# Side-chain swaps in a nanobody against Pcc1

The starting design is a 124-residue nanobody modelled against the archaeal transcription factor Pcc1. Its CDR2 loop runs along a target strand and reaches onto the neighbouring helical face, where CDR3 also rests.

Target sequence: MNSDAEIRIDTPNAGIICKSIGVEGKRSIPRTEVNIDCSDDNLTIRISASDINALRAAINSYMRWINLVMELLEMV

Starting design: QVQLQESGGGLVQAGESLRLSCAASGGIRGFNSMGWFRQAPGKEREFVASITWNGIAFYAMDFVKGRFTISRDNSKNTLYLQMNSLKPEDTAVYYCAATNESLTGITEDDYDYWGQGTQVTVSS

Numbering is sequential along each chain, not an antibody scheme. Binder Ala57 and Tyr59 form backbone hydrogen bonds with target Arg8 and Glu6, binder Ile56 and Phe58 cover a hydrophobic patch around target Met63, and CDR3 gathers around target Arg56.

All structures and binding outcomes here are computed, not measured. Each variant is built on, and compared with, the best design so far, called the current lead.

## Ile106→Leu

Q: What happens when this CDR3 isoleucine becomes its isomer?

A: The swap is predicted to be tolerated, and the current lead stays. Leucine keeps the packing against target Arg56 and Ile59 and adds Ile52 and Leu55, but the wider reach brings no evident benefit.

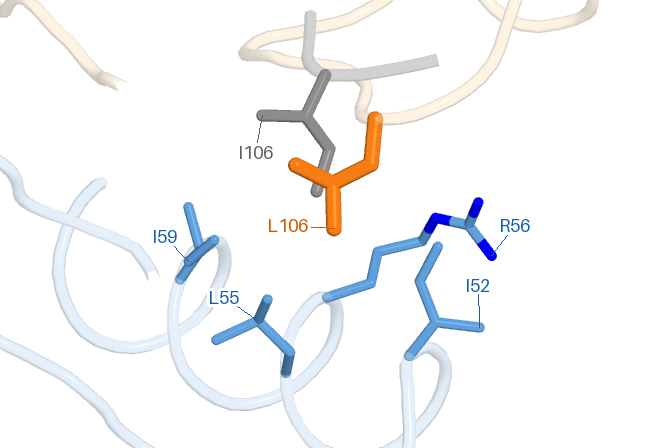
Ile106→Leu, with the old side chain gray, the new one orange, and target Ile52, Leu55, Arg56 and Ile59 blue. Only one of the repeated predictions is pictured each time, with dashes for its possible hydrogen bonds; some don't hold up in repeat predictions, and the text doesn't count them.

## Leu103→Ile

Q: How does the reverse exchange fare elsewhere in CDR3?

A: It is level by the score and is not adopted. Leucine lies against target Met63, whereas isoleucine finds no lasting partner, suggesting that this contact contributes little.

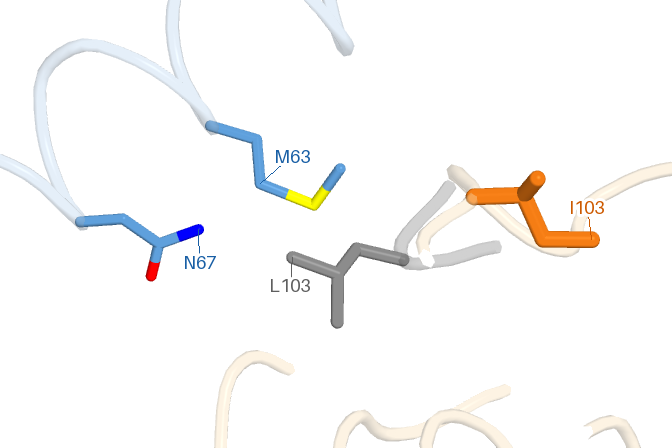
Leu103→Ile beside target Met63 and Asn67.

## Asn54→Trp, Phe58→Lys and Thr104→His

Q: What do two CDR2 swaps and one CDR3 swap do together?

A: Predicted binding is far weaker, and the variant cannot be placed reliably. Originally, Asn54 hydrogen-bonds to target Asn67, Thr104 to target Asn60, and Phe58 covers target Ile7, Ile59 and Met63. A charged lysine on that hydrophobic patch is a plausible cause, but no swap can be singled out.

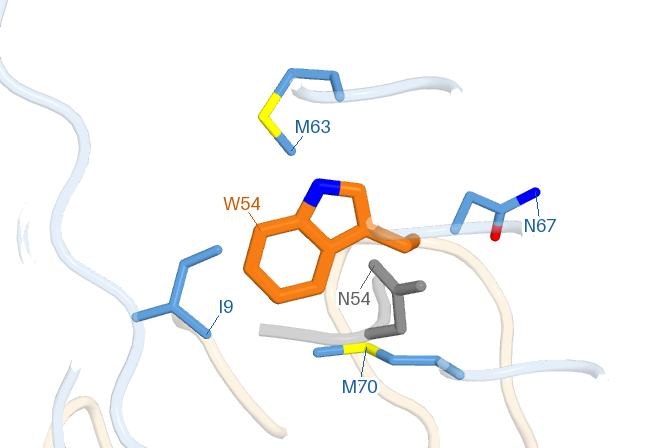
Asn54→Trp with target Ile9, Met63, Asn67 and Met70.

## Asp110→Tyr

Q: Can an aromatic ring replace this CDR3 acid?

A: The variant is far inferior by the score. Aspartate forms a salt bridge with target Arg56, which neutral tyrosine cannot do. That loss may be responsible, although the new binding arrangement is too uncertain to inspect.

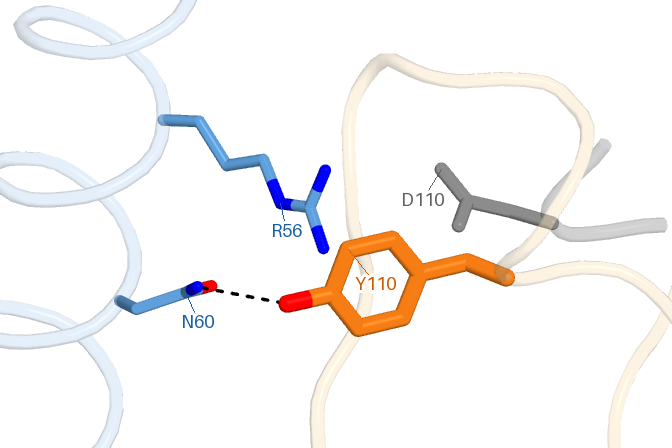
Asp110→Tyr near target Arg56 and Asn60.

## Ile56→Ala

Q: What follows from shortening this CDR2 side chain?

A: Predicted binding is weaker. Isoleucine spans target Ile9, Met63, Ile66 and Met70, while alanine reaches only Ile9 and Met63, probably leaving hydrophobic space unfilled.

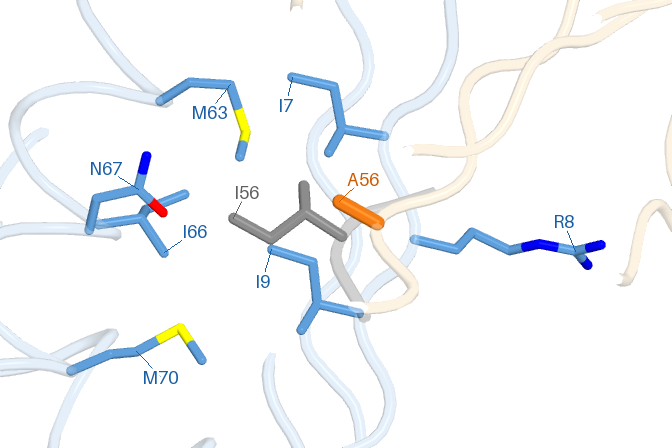
Ile56→Ala among target Ile9, Met63, Ile66 and Met70.

## Glu101→Asp, Thr104→Ser and Asp110→Glu

Q: How do three conservative CDR3 swaps combine?

A: They are predicted to be advantageous, and this variant becomes the current lead. The longer Glu110 keeps the salt bridge to target Arg56 and also packs against it, while binder Asp109 gains its own bridge there. Ser104 only grazes target Ile59 and Asn60, giving up threonine's hydrogen bond, and position 101 has no lasting contact either way.

Elsewhere, binder Leu103 gains contact with target Asn60, and binder Asn54 loses its bond to target Asn67. Fuller engagement of the arginine may explain the gain, but the swaps are not tested separately.

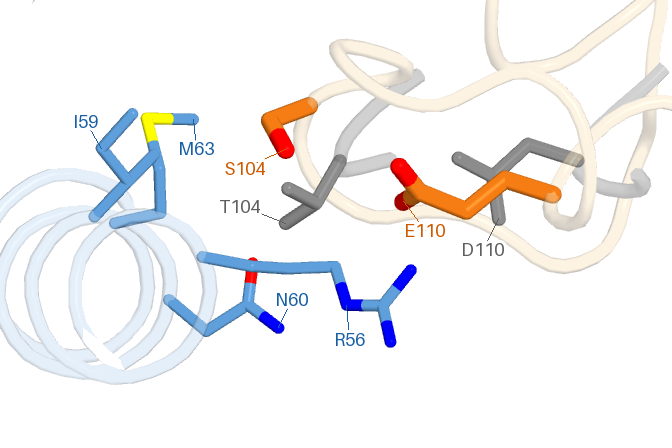
Thr104→Ser and Asp110→Glu with target Arg56, Ile59, Asn60 and Met63.

## Ser104→Met

Q: What does a long nonpolar side chain do at this CDR3 position?

A: It is predicted to be severely damaging. Methionine reaches target Met63 in place of serine's light contact with Ile59 and Asn60. Binder Asp109 loses its salt bridge, and binder Leu103 and Thr107 leave target Asn60 and Ile52, respectively. The extra bulk seems to displace the loop.

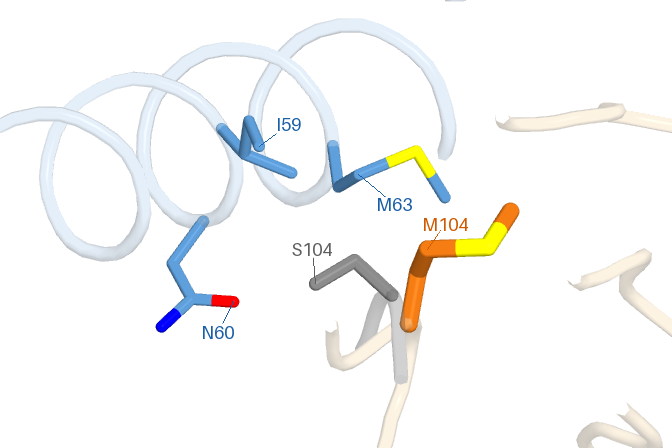
Ser104→Met beside target Ile59, Asn60 and Met63.

## Phe58→Ile

Q: What if this CDR2 ring becomes a branched aliphatic group?

A: Predicted binding is stronger, and Ile58 joins the current lead. It gives up target Ile7 but still covers Ile59 and Met63. Binder Met61 gains a backbone hydrogen bond to target Asp4, binder Asn54 and Ile56 regain target Asn67 and Met70, respectively, and binder Leu103 leaves target Asn60. A smaller hydrophobic group may let CDR2 settle more closely.

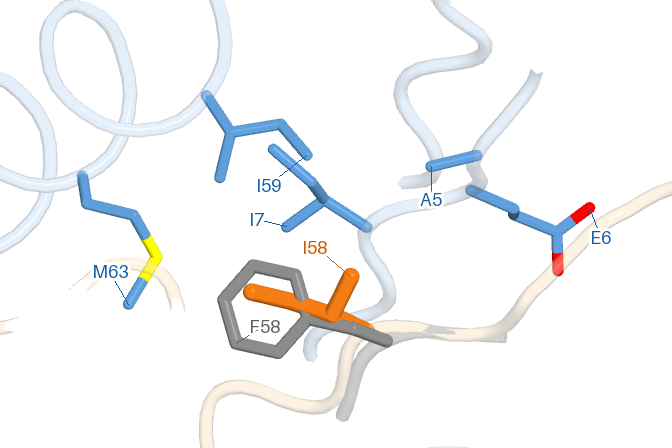
Phe58→Ile with target Ile7, Ile59 and Met63.

## Ala57→Glu

Q: How does glutamate fare at this CDR2 position?

A: Predicted binding is essentially unchanged, so alanine stays. The backbone bond to target Arg8 persists, and glutamate adds packing against that residue, perhaps offset by repulsion from nearby target Asp10.

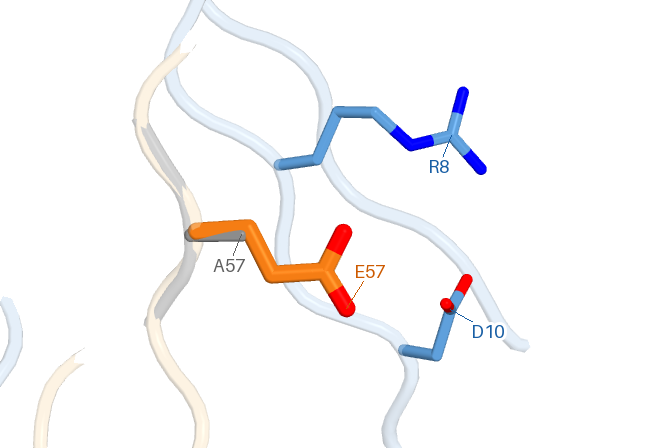
Ala57→Glu near target Arg8 and Asp10.

## Asp109→Gly

Q: What comes of removing this CDR3 side chain?

A: The swap is predicted to be tolerated, without replacing the current lead. Target Arg56 loses both this salt bridge and a hydrogen bond from binder Thr107. The contacts do not explain why that costs so little.

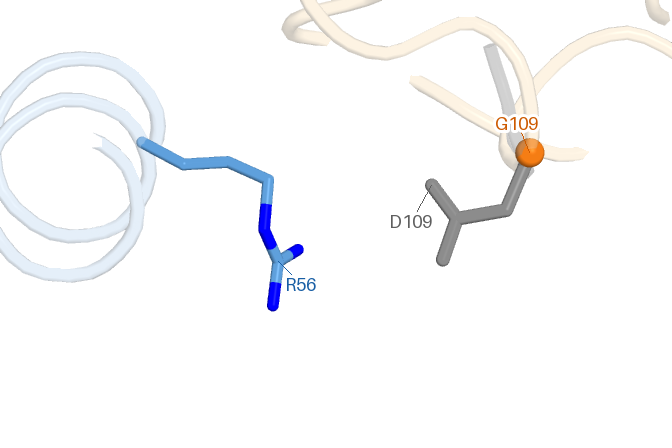
Asp109→Gly beside target Arg56.

## Ile56→Arg

Q: Does a long, positively charged side chain suit this CDR2 position?

A: Predicted binding is much weaker, with no dependable model of the complex. Isoleucine sits among target Ile9, Met63, Ile66 and Met70, where burying a charge would probably be costly.

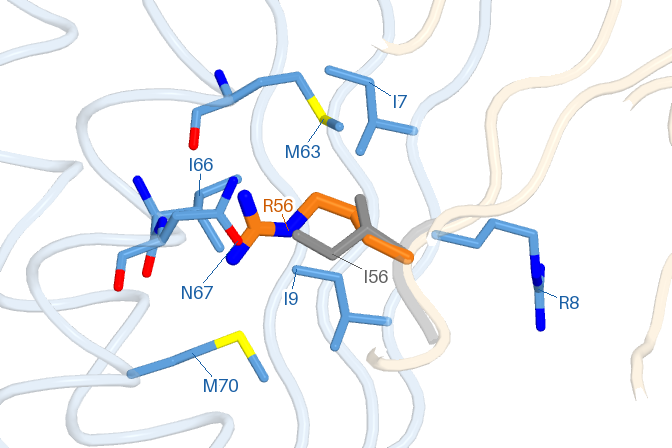
Ile56→Arg laid onto the earlier design's pose, with target Ile9, Met63, Ile66 and Met70.

## Tyr59→Arg

Q: How does arginine fare further along CDR2?

A: This variant is inferior by the score. Arginine keeps the backbone bond to target Glu6 and adds packing and a salt bridge there, but tyrosine's contact with target Arg8 disappears. Binder Met61 also leaves target Arg46, and binder Ser104 loses a backbone hydrogen bond to target Asn60. These losses apparently outweigh the new charge pair.

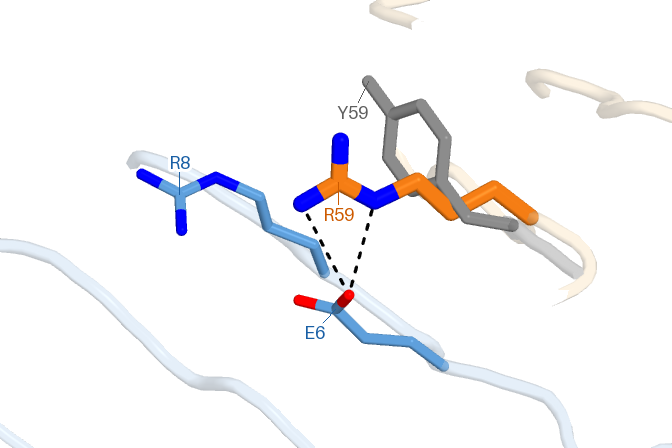
Tyr59→Arg with target Glu6 and Arg8.

## Ala57→Asp

Q: Does aspartate behave like glutamate here?

A: It is predicted to be highly damaging. Alanine's backbone pairs with target Arg8, but the variant has no trustworthy placement. Since glutamate is tolerated, charge alone is an unlikely cause; aspartate's poor fit to strand geometry may matter more.

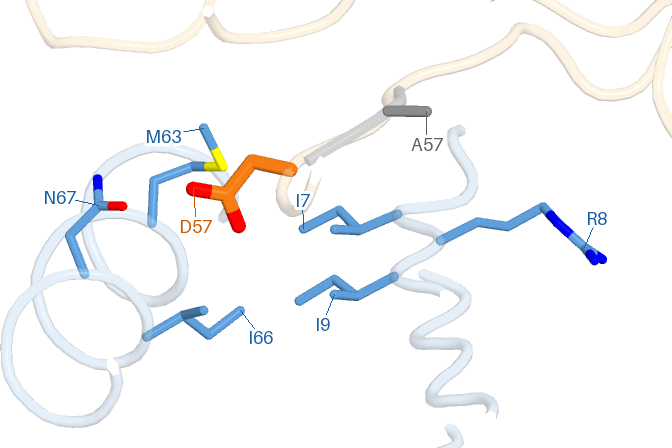
Ala57→Asp laid onto the earlier design's pose, near target Ile7, Arg8 and Ile9.

## Asn54→Phe

Q: What happens when this CDR2 amide becomes aromatic?

A: Predicted binding is weaker. Asparagine hydrogen-bonds to target Asn67, whereas phenylalanine merely brushes Asn67 and Met70, apparently too little to repay the lost bond.

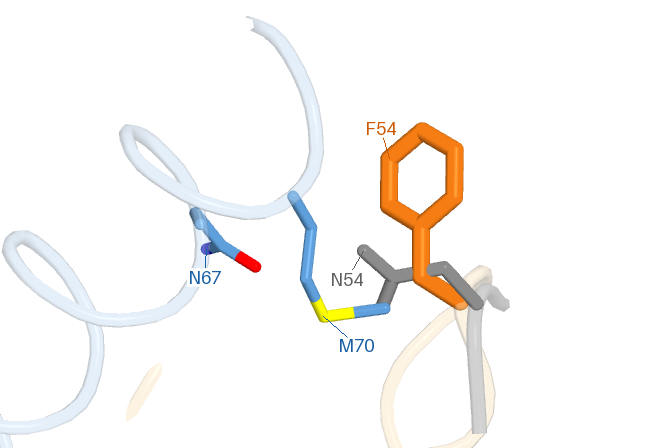
Asn54→Phe beside target Asn67 and Met70.

## Gly55→Glu, Tyr59→Phe and Thr107→Ser

Q: What is the joint effect of these CDR2 and CDR3 swaps?

A: By the score, the combination is inferior. Glu55, like glycine, hardly meets the target. Phe59 keeps its backbone bond but loses target Arg8, and Ser107 still hydrogen-bonds to target Arg56 without packing on it or Ile52. Binder Ser104 loses target Ile59 and Asn60, while binder Leu103 gains target Arg64. Thinner packing may be the cause, though no single swap can be blamed.

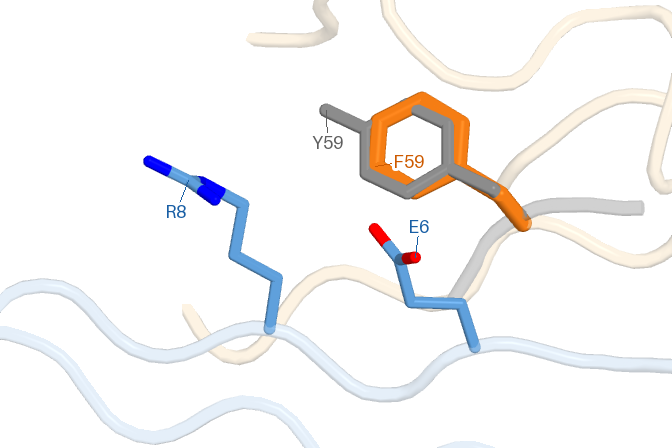
Tyr59→Phe with target Glu6 and Arg8.

## Asp109→Ile

Q: Can a hydrophobic residue stand in for this CDR3 acid?

A: The two are comparable by the score, and aspartate stays. As with glycine, the salt bridge and binder Thr107's hydrogen bond to target Arg56 vanish, though here binder Ser104 gains a hydrogen bond to target Asn60. Both variants suggest that this bridge is dispensable.

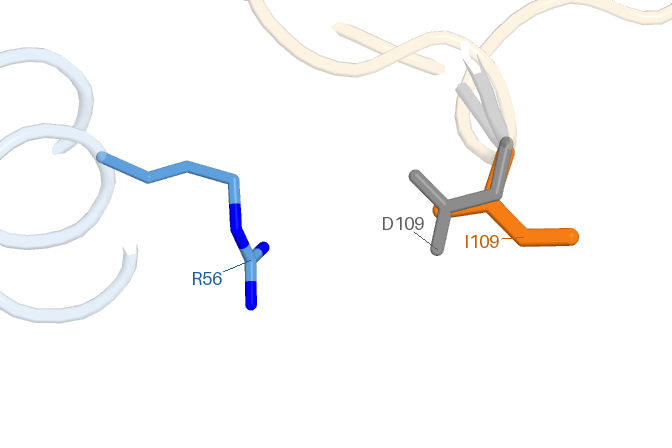
Asp109→Ile beside target Arg56.

## The resulting design

The overall best carries Phe58→Ile, Glu101→Asp, Thr104→Ser and Asp110→Glu. It is far superior to the start by the score, and its interface is predicted with confidence.

Final sequence: QVQLQESGGGLVQAGESLRLSCAASGGIRGFNSMGWFRQAPGKEREFVASITWNGIAIYAMDFVKGRFTISRDNSKNTLYLQMNSLKPEDTAVYYCAATNDSLSGITEDEYDYWGQGTQVTVSS

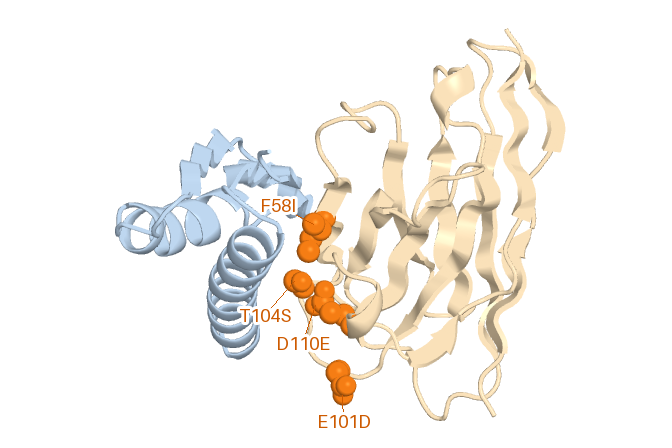
The final complex, with the target pale blue, the binder pale orange and side chains that differ from the start as orange spheres.

## What Pcc1 wants from a binder

The predictions favor backbone pairing with the target strand through binder positions 57, 59 and 61, with alanine or glutamate at 57 and tyrosine at 59. They favor isoleucines at binder positions 56 and 58 for the hydrophobic patch around target Met63, and asparagine at binder position 54 to bond with target Asn67.

In CDR3, they favor a small polar residue at 104, with Ile106 and Thr107 against target Ile52 and Arg56. An acid at binder position 110 appears worth keeping, although Glu110 is not among the final model's contacts. Binder positions 103 and 109 look more forgiving.

The predictions argue against shrinking or charging binder position 56, aspartate at 57, arginine at 59, bulk at 104, and aromatic rings at 54 or 110. An added contact or salt bridge does not by itself mean stronger predicted binding.